# Designing a minibinder for a Fusobacterium acetyltransferase

The target is [ribosomal protein bS18]-alanine N-acetyltransferase from Fusobacterium.

Target sequence: MLRKLEQGDIELLYELEQKNFPTSYYSKTQLLEMLLEEAYSIYGIEEENTLLGYAIFLNSIDCQEIIKIAVNKEHRRRGLATKLLEAEKRRPILLEVRESNLEAQEFYKRHGFEEIYVRKQYYRDNGENAIILEKK

Starting binder: DEARRALERLVRENPRLRRLRERVRERGKEELYREALAQAAEDLPKPQRYGRARLERNLFFLAAGRTTLEPPDPWQ

The predicted pose of the binder on its target:
């Protein structure tokens, strides 16, 4: 079931963040501040008191950004990422994805996102470019 | 330059961004703020919403205590 996460969900959210992004997870403090900040909205998909995935959106002045979207590996191919992607309706929606992440790029393109430009050498760990995608 | 001045004006004129900017100063993160401003200015000649969104996101992260400007990696 899709629901908006609140500050009481911080322990579940942080556990998933560490699981899905073991080298790039946000701190618990940062996630809690996102849960409290009106410009951020965090959605989770929950079944039987278990959080299966989540998405973090930032409602910026000019657009909405997808900051993170993750579904636990054992629950993929059930349309959960699509439900998370559609949790916020504001347009345009922007996101940044690694040039090498072809799976994510294909997923977003299937859902109406278009490549609008490339930020060169955006990721510092390996000098990889970012592909910027937008859905109007 | 013109892009940087436009971004600095946006931060001054928007109450939420001004508050975040002040928190960044209180945390002593002025050098990272200058870098975030420069990164956003590189995007500004494109559709302006991209550089603005990038700066807004980084202001929030710095205000929240983040010590780097590493971009999010949104997909797993």

Every structure and binding outcome here is a prediction from a modelled interface, not a measurement.

## Around the target's Tyr26 and Ile61

The starting binder is our first reference, and its loop residue Arg66 only grazes target Tyr26 and Gln30. Would R66Y make a stronger or weaker binder?

Prediction: neither; it is comparable. Tyr66 rests against both residues, but the closer fit brings no clear gain, so the reference stays.

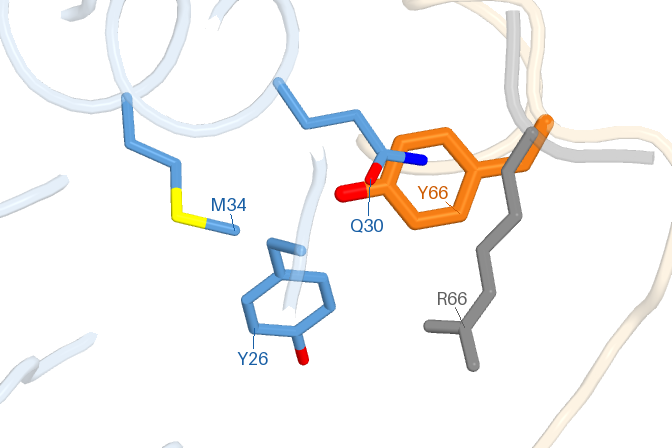
R66Y beside target Tyr26, Gln30 and Met34, with the old side chain gray, the new one orange and target residues blue. In every panel, a dashed line is a polar contact in that particular model; the text counts only contacts that most of the models share.

Binder Leu10, in helix 1, lies against target Ile61. Does changing it alongside Arg66, as L10F/R66Y, improve binding, or is it a liability?

Prediction: it improves binding. Phe10 keeps the Ile61 contact, and Tyr66 again meets target Tyr26 and Gln30. Since R66Y alone is neutral, the gain probably depends on Phe10, whose ring may cover the hydrophobic isoleucine better. Both changes enter the reference.

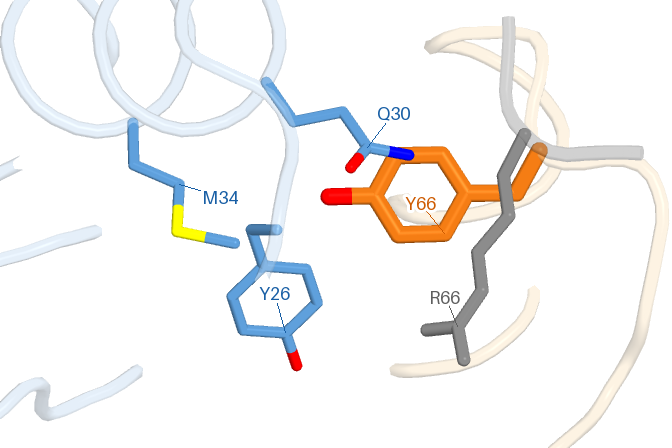
R66Y in the double mutant, with target Tyr26, Gln30 and Met34.

Binder Leu17, in helix 2, also touches target Ile61, while Arg52 in helix 4 forms a salt bridge with target Asp62. Will L17K/R52D let the binder engage more strongly?

Prediction: no, far less strongly. The model cannot place this mutant with confidence. Charging a hydrophobic contact and setting one aspartate against another could each be responsible.

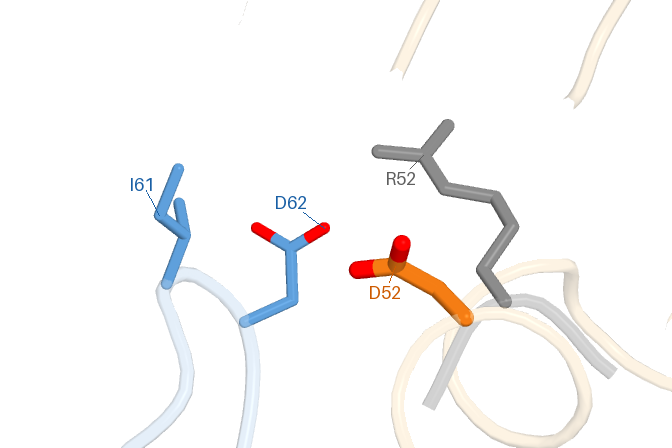
R52D with target Ile61 and Asp62.

## The binder's tail and the target's Tyr122

In the binder's tail, Pro74 makes a backbone hydrogen bond with target Ile69. Is P74A worth pursuing?

Prediction: yes, it binds better. Ala74 keeps the same bond, so the contacts do not explain the gain. Removing proline's ring may let the tail settle more comfortably. P74A joins the reference.

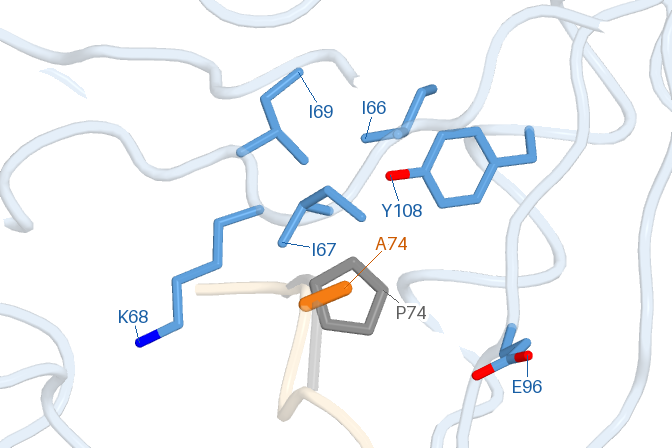
P74A among target Ile67, Lys68, Ile69, Glu96 and Tyr108.

Binder Pro71 rests on target Tyr122 and Tyr123, while Ala74 holds that backbone bond. Would P71W/A74D give a stronger or weaker binder?

Prediction: weaker. Asp74 preserves the bond, but Trp71 keeps only Tyr122, and binder Tyr50 loses its hydrogen bond to target Glu96. The bulky ring may fit poorly, or the new charge may be costly to shield from water.

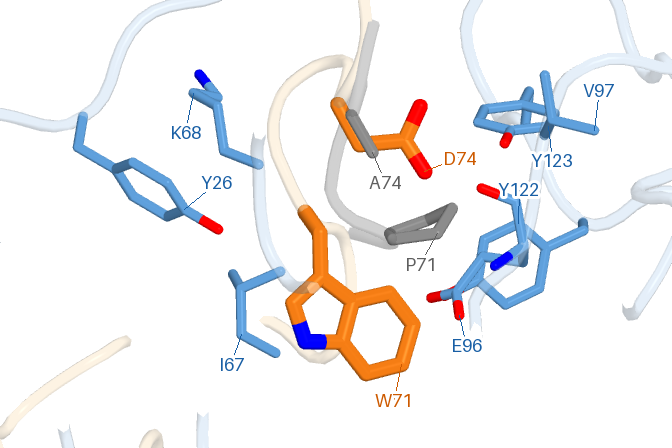
P71W/A74D near target Ile67, Lys68, Glu96, Tyr122 and Tyr123.

Binder Arg54, in helix 4, hydrogen-bonds to target Tyr122 but sits near the like charge of target Arg119. Does R54I help binding or hinder it?

Prediction: neither; it is neutral. Ile54 only brushes these residues. Relief from repulsion may offset the lost hydrogen bond, and the reference keeps arginine.

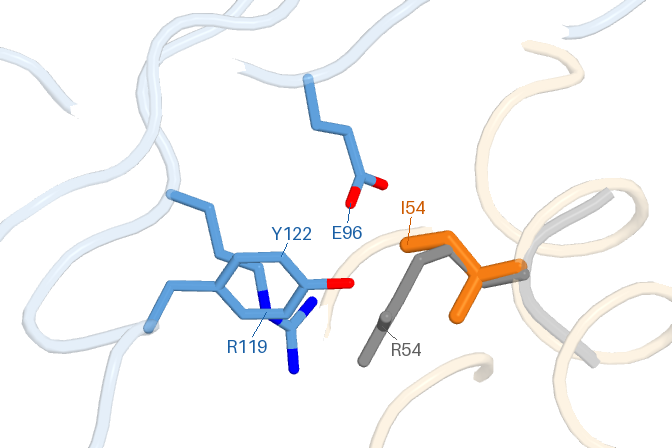
R54I with target Glu96, Arg119 and Tyr122.

## The patches at the target's Ile61 and Tyr117

Binder Phe10 covers target Ile61, and Glu70 in the tail leans on target Arg124. Will F10D/E70Y tighten the binder's hold?

Prediction: no, it is far weaker. Tyr70 still meets Arg124, but Asp10 has no stable contact, and binder Glu56 stops packing against Ile61. Lost hydrophobic cover is a plausible cause, though neither change is tested alone.

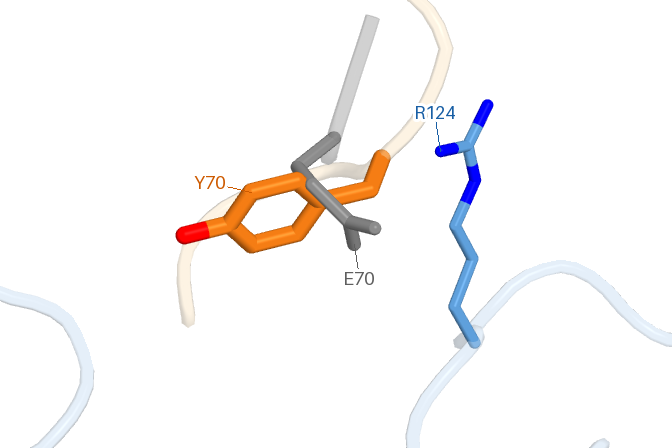
E70Y beside target Arg124.

Binder Arg52 pairs with target Asp62. Is R52K, which keeps the positive charge, worth pursuing?

Prediction: no, it binds worse. Lys52 hardly reaches Asp62. In this reference, arginine's longer reach and forked tip seem to matter.

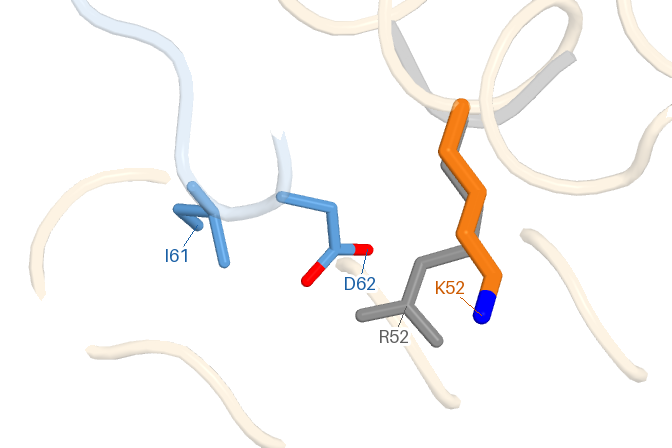
R52K beside target Ile61 and Asp62.

Binder Asp43, in helix 3, hydrogen-bonds to target Tyr117 and forms a salt bridge with target Arg119. Would D43K make binding stronger or weaker?

Prediction: weaker. Lys43 finds no lasting partner, and binder Tyr50 also loses touch with Tyr117. Reversing the charge likely turns attraction to Arg119 into repulsion.

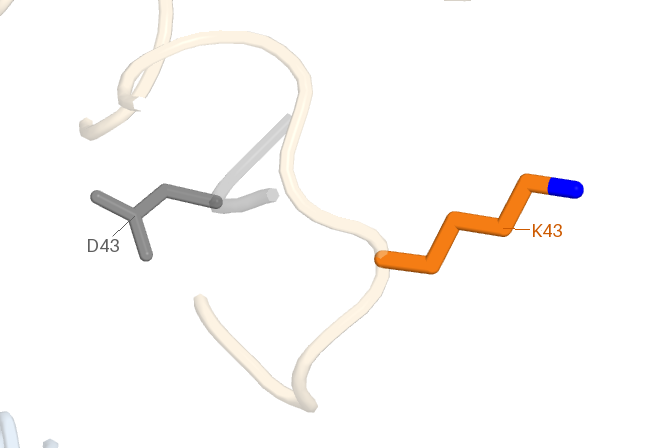
D43K, with the old binder laid onto the new pose.

Binder Phe10 sits on target Ile61, and Lys46 in helix 3 lies against target Tyr117. Is F10I/K46S an improvement or a liability?

Prediction: it is a large liability. Ile10 just skims Ile61, and Ser46 makes no consistent contact. Both smaller side chains may fall short of their partners, but their effects cannot be separated.

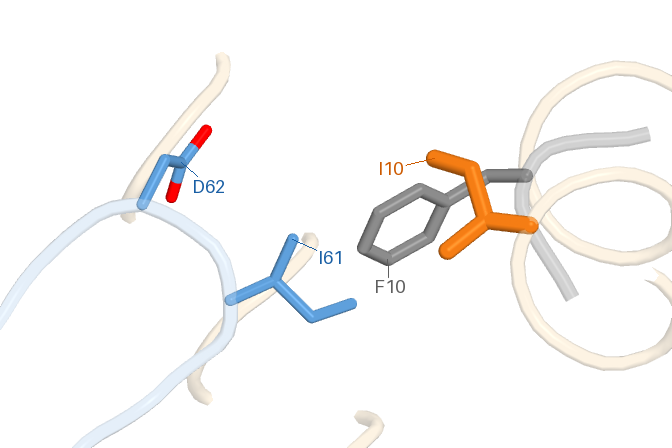
F10I with target Ile61 and Asp62.

## Helix 4 and its flanking loops

Binder Glu56 touches target Ser60 and Ile61 and hydrogen-bonds to the latter's backbone, while Pro72 grazes target Tyr26. Will E56M/P72T engage the target more strongly?

Prediction: no, much less strongly. Thr72 adds hydrogen bonds to target Glu96 and Tyr123. Met56 stays against the target loop but loses the backbone bond, and binder Arg16 loses its own to target Asn59. Those losses may outweigh the additions.

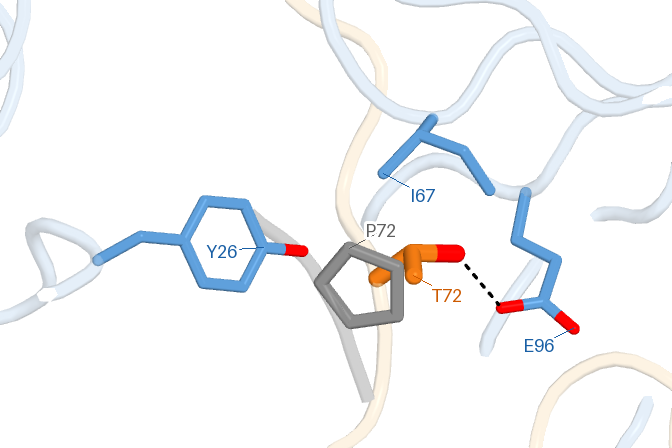
P72T with target Tyr26, Ile67 and Glu96.

Binder Arg57 lies along target Leu58 and Ile67, pairs with Glu96 and hydrogen-bonds to Tyr122. Binder Tyr66 rests on target Tyr26 and Gln30. Is R57V/Y66H worth taking further?

Prediction: no, it binds worse. His66 hydrogen-bonds to Gln30, but Val57 scarcely reaches the target. Losing arginine's polar network is a likely cost, although Y66H may contribute.

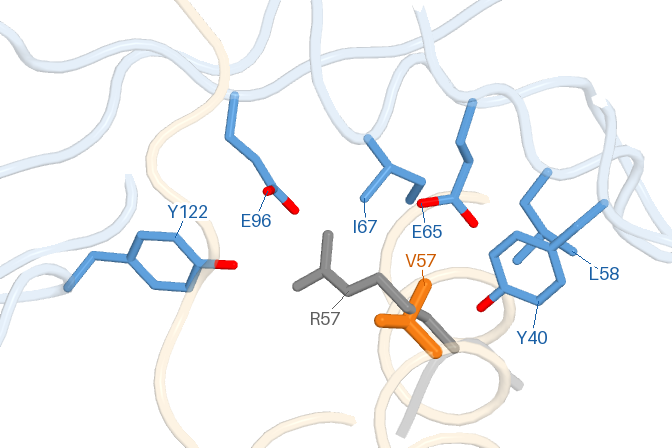
R57V among target Leu58, Glu65, Ile67, Glu96 and Tyr122.

Binder Pro47, in the loop before helix 4, contacts target Ile116. With P47A, is the binder stronger or weaker?

Prediction: stronger. Ala47 meets target Tyr117 instead, and binder Arg49 gains contact with target Cys63 and Leu94. A less constrained loop may seat the helix better. P47A is carried into the reference.

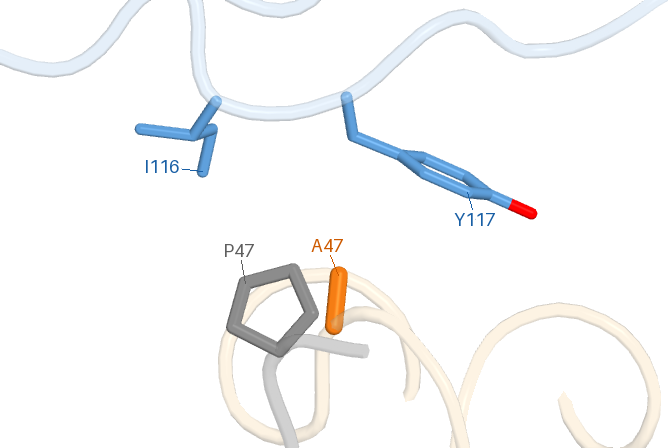
P47A beside target Ile116 and Tyr117.

Binder Tyr50 hydrogen-bonds to target Glu96 and nestles against target Tyr117 and Ile132. Does Y50I improve binding or impair it?

Prediction: it impairs binding. Ile50 touches target Leu94, Ile116 and Tyr117, but the Glu96 bond disappears, as do binder Arg49's new contacts. The site seems to favor a hydroxyl-bearing ring over hydrophobicity alone.

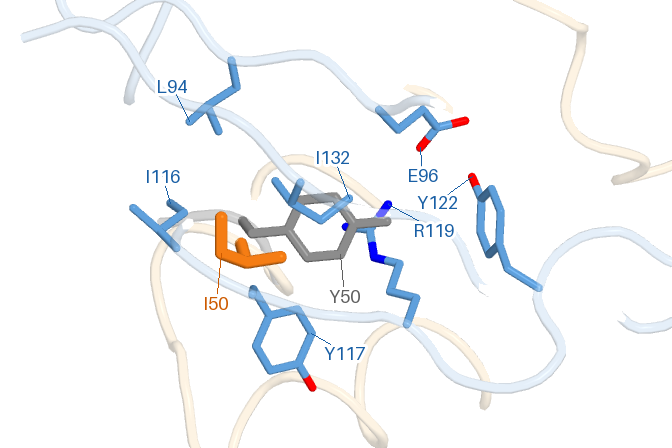
Y50I among target Leu94, Glu96, Ile116, Tyr117 and Ile132.

Binder Phe60 presses against target Glu37, Ala39 and Leu58. Will F60D let the binder hold on more strongly?

Prediction: no, less strongly. Asp60 trades those contacts for target Tyr40. A small acid probably covers the nonpolar surface poorly and may be repelled by Glu37.

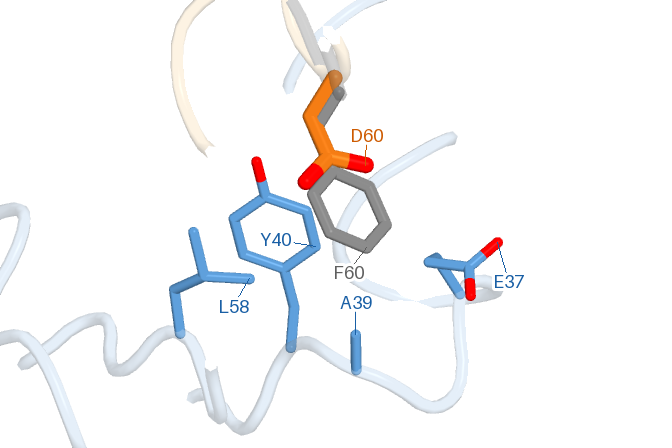
F60D with target Glu37, Ala39, Tyr40 and Leu58.

## The tail's tip and the target's Asp62 loop

Binder Trp75 touches target Ile69, Ala104, Phe107 and Tyr108. Its neighbor Gln76 meets target Asn20 and Phe21 and makes backbone bonds with Ile69 and Val71. Is W75F/Q76G worth pursuing?

Prediction: not for binding, which is about unchanged. Phe75 retains Ile69 and Tyr108, and Gly76 keeps the Ile69 bond. These may be the contacts that matter most here. The reference stays.

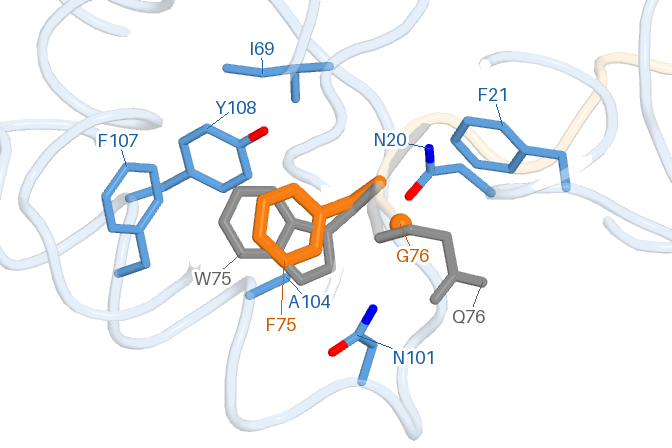
W75F/Q76G with target Asn20, Phe21, Ile69, Ala104, Phe107 and Tyr108.

Binder Arg52 still pairs with target Asp62. Would R52K be stronger or weaker now that the reference carries Ala47?

Prediction: neither; it is comparable. Lys52 again makes only glancing contact, so the salt bridge's value seems to depend on the surrounding design. The contacts do not show why, and Arg52 stays.

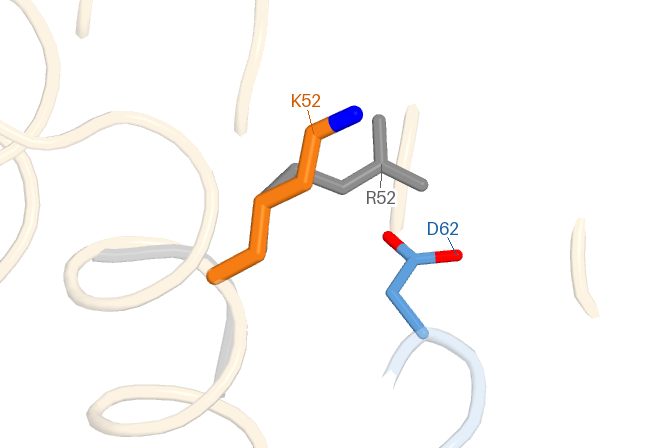
R52K beside target Asp62.

Binder Glu56 bonds to the backbone of target Ile61, and Gln76 to that of target Ile69 and Val71. Does E56L/Q76S improve binding, or is it a liability?

Prediction: it is a liability. Ser76 gains hydrogen bonds to target Asn20 and Arg76 but loses Val71. Leu56 packs without the Ile61 bond, and binder Arg16 again releases target Asn59. The parallel with E56M suggests that glutamate matters, though neither mutant isolates it.

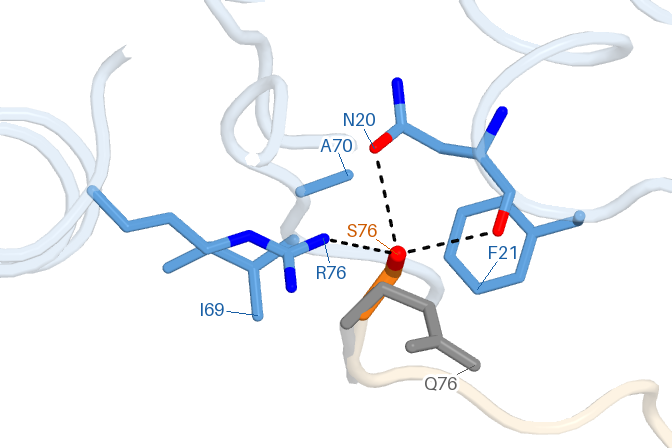
Q76S with target Asn20, Phe21, Ile69, Ala70 and Arg76.

## The whole interface

The best design is L10F/P47A/R66Y/P74A. Its interface is confidently modelled, and it is predicted to bind far better than the start.

Final binder: DEARRALERFVRENPRLRRLRERVRERGKEELYREALAQAAEDLPKAQRYGRARLERNLFFLAAGYTTLEPPDAWQ

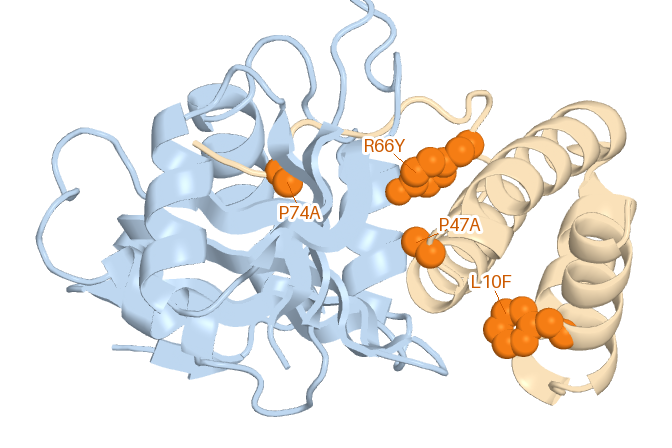
The final complex, with the target pale blue, the binder pale orange and side chains that differ from the start as orange spheres.

The predictions favor aromatic binder residues at three sites: Phe10 over target Ile61, Phe60 against target Ala39 and Leu58, and Tyr50 by target Glu96 and Tyr117. They also favor an acid at binder position 43, facing target Arg119. Less directly, double mutants support binder Glu56 as a hydrogen bond acceptor for the target's backbone, and Arg57 as a partner for target Glu65 and Glu96. Arginine is the safer choice at binder position 52.

Alanine is preferred to proline at binder positions 47 and 74, but this is no general rule, since mutants that replace Pro71 or Pro72 fare worse. The tail's tip tolerates smaller side chains, with its backbone still bonded to target Ile69. For predicted binding, avoid putting charges on the hydrophobic patches, reversing salt bridges, or shortening the side chains at positions 10, 50, 57 and 60.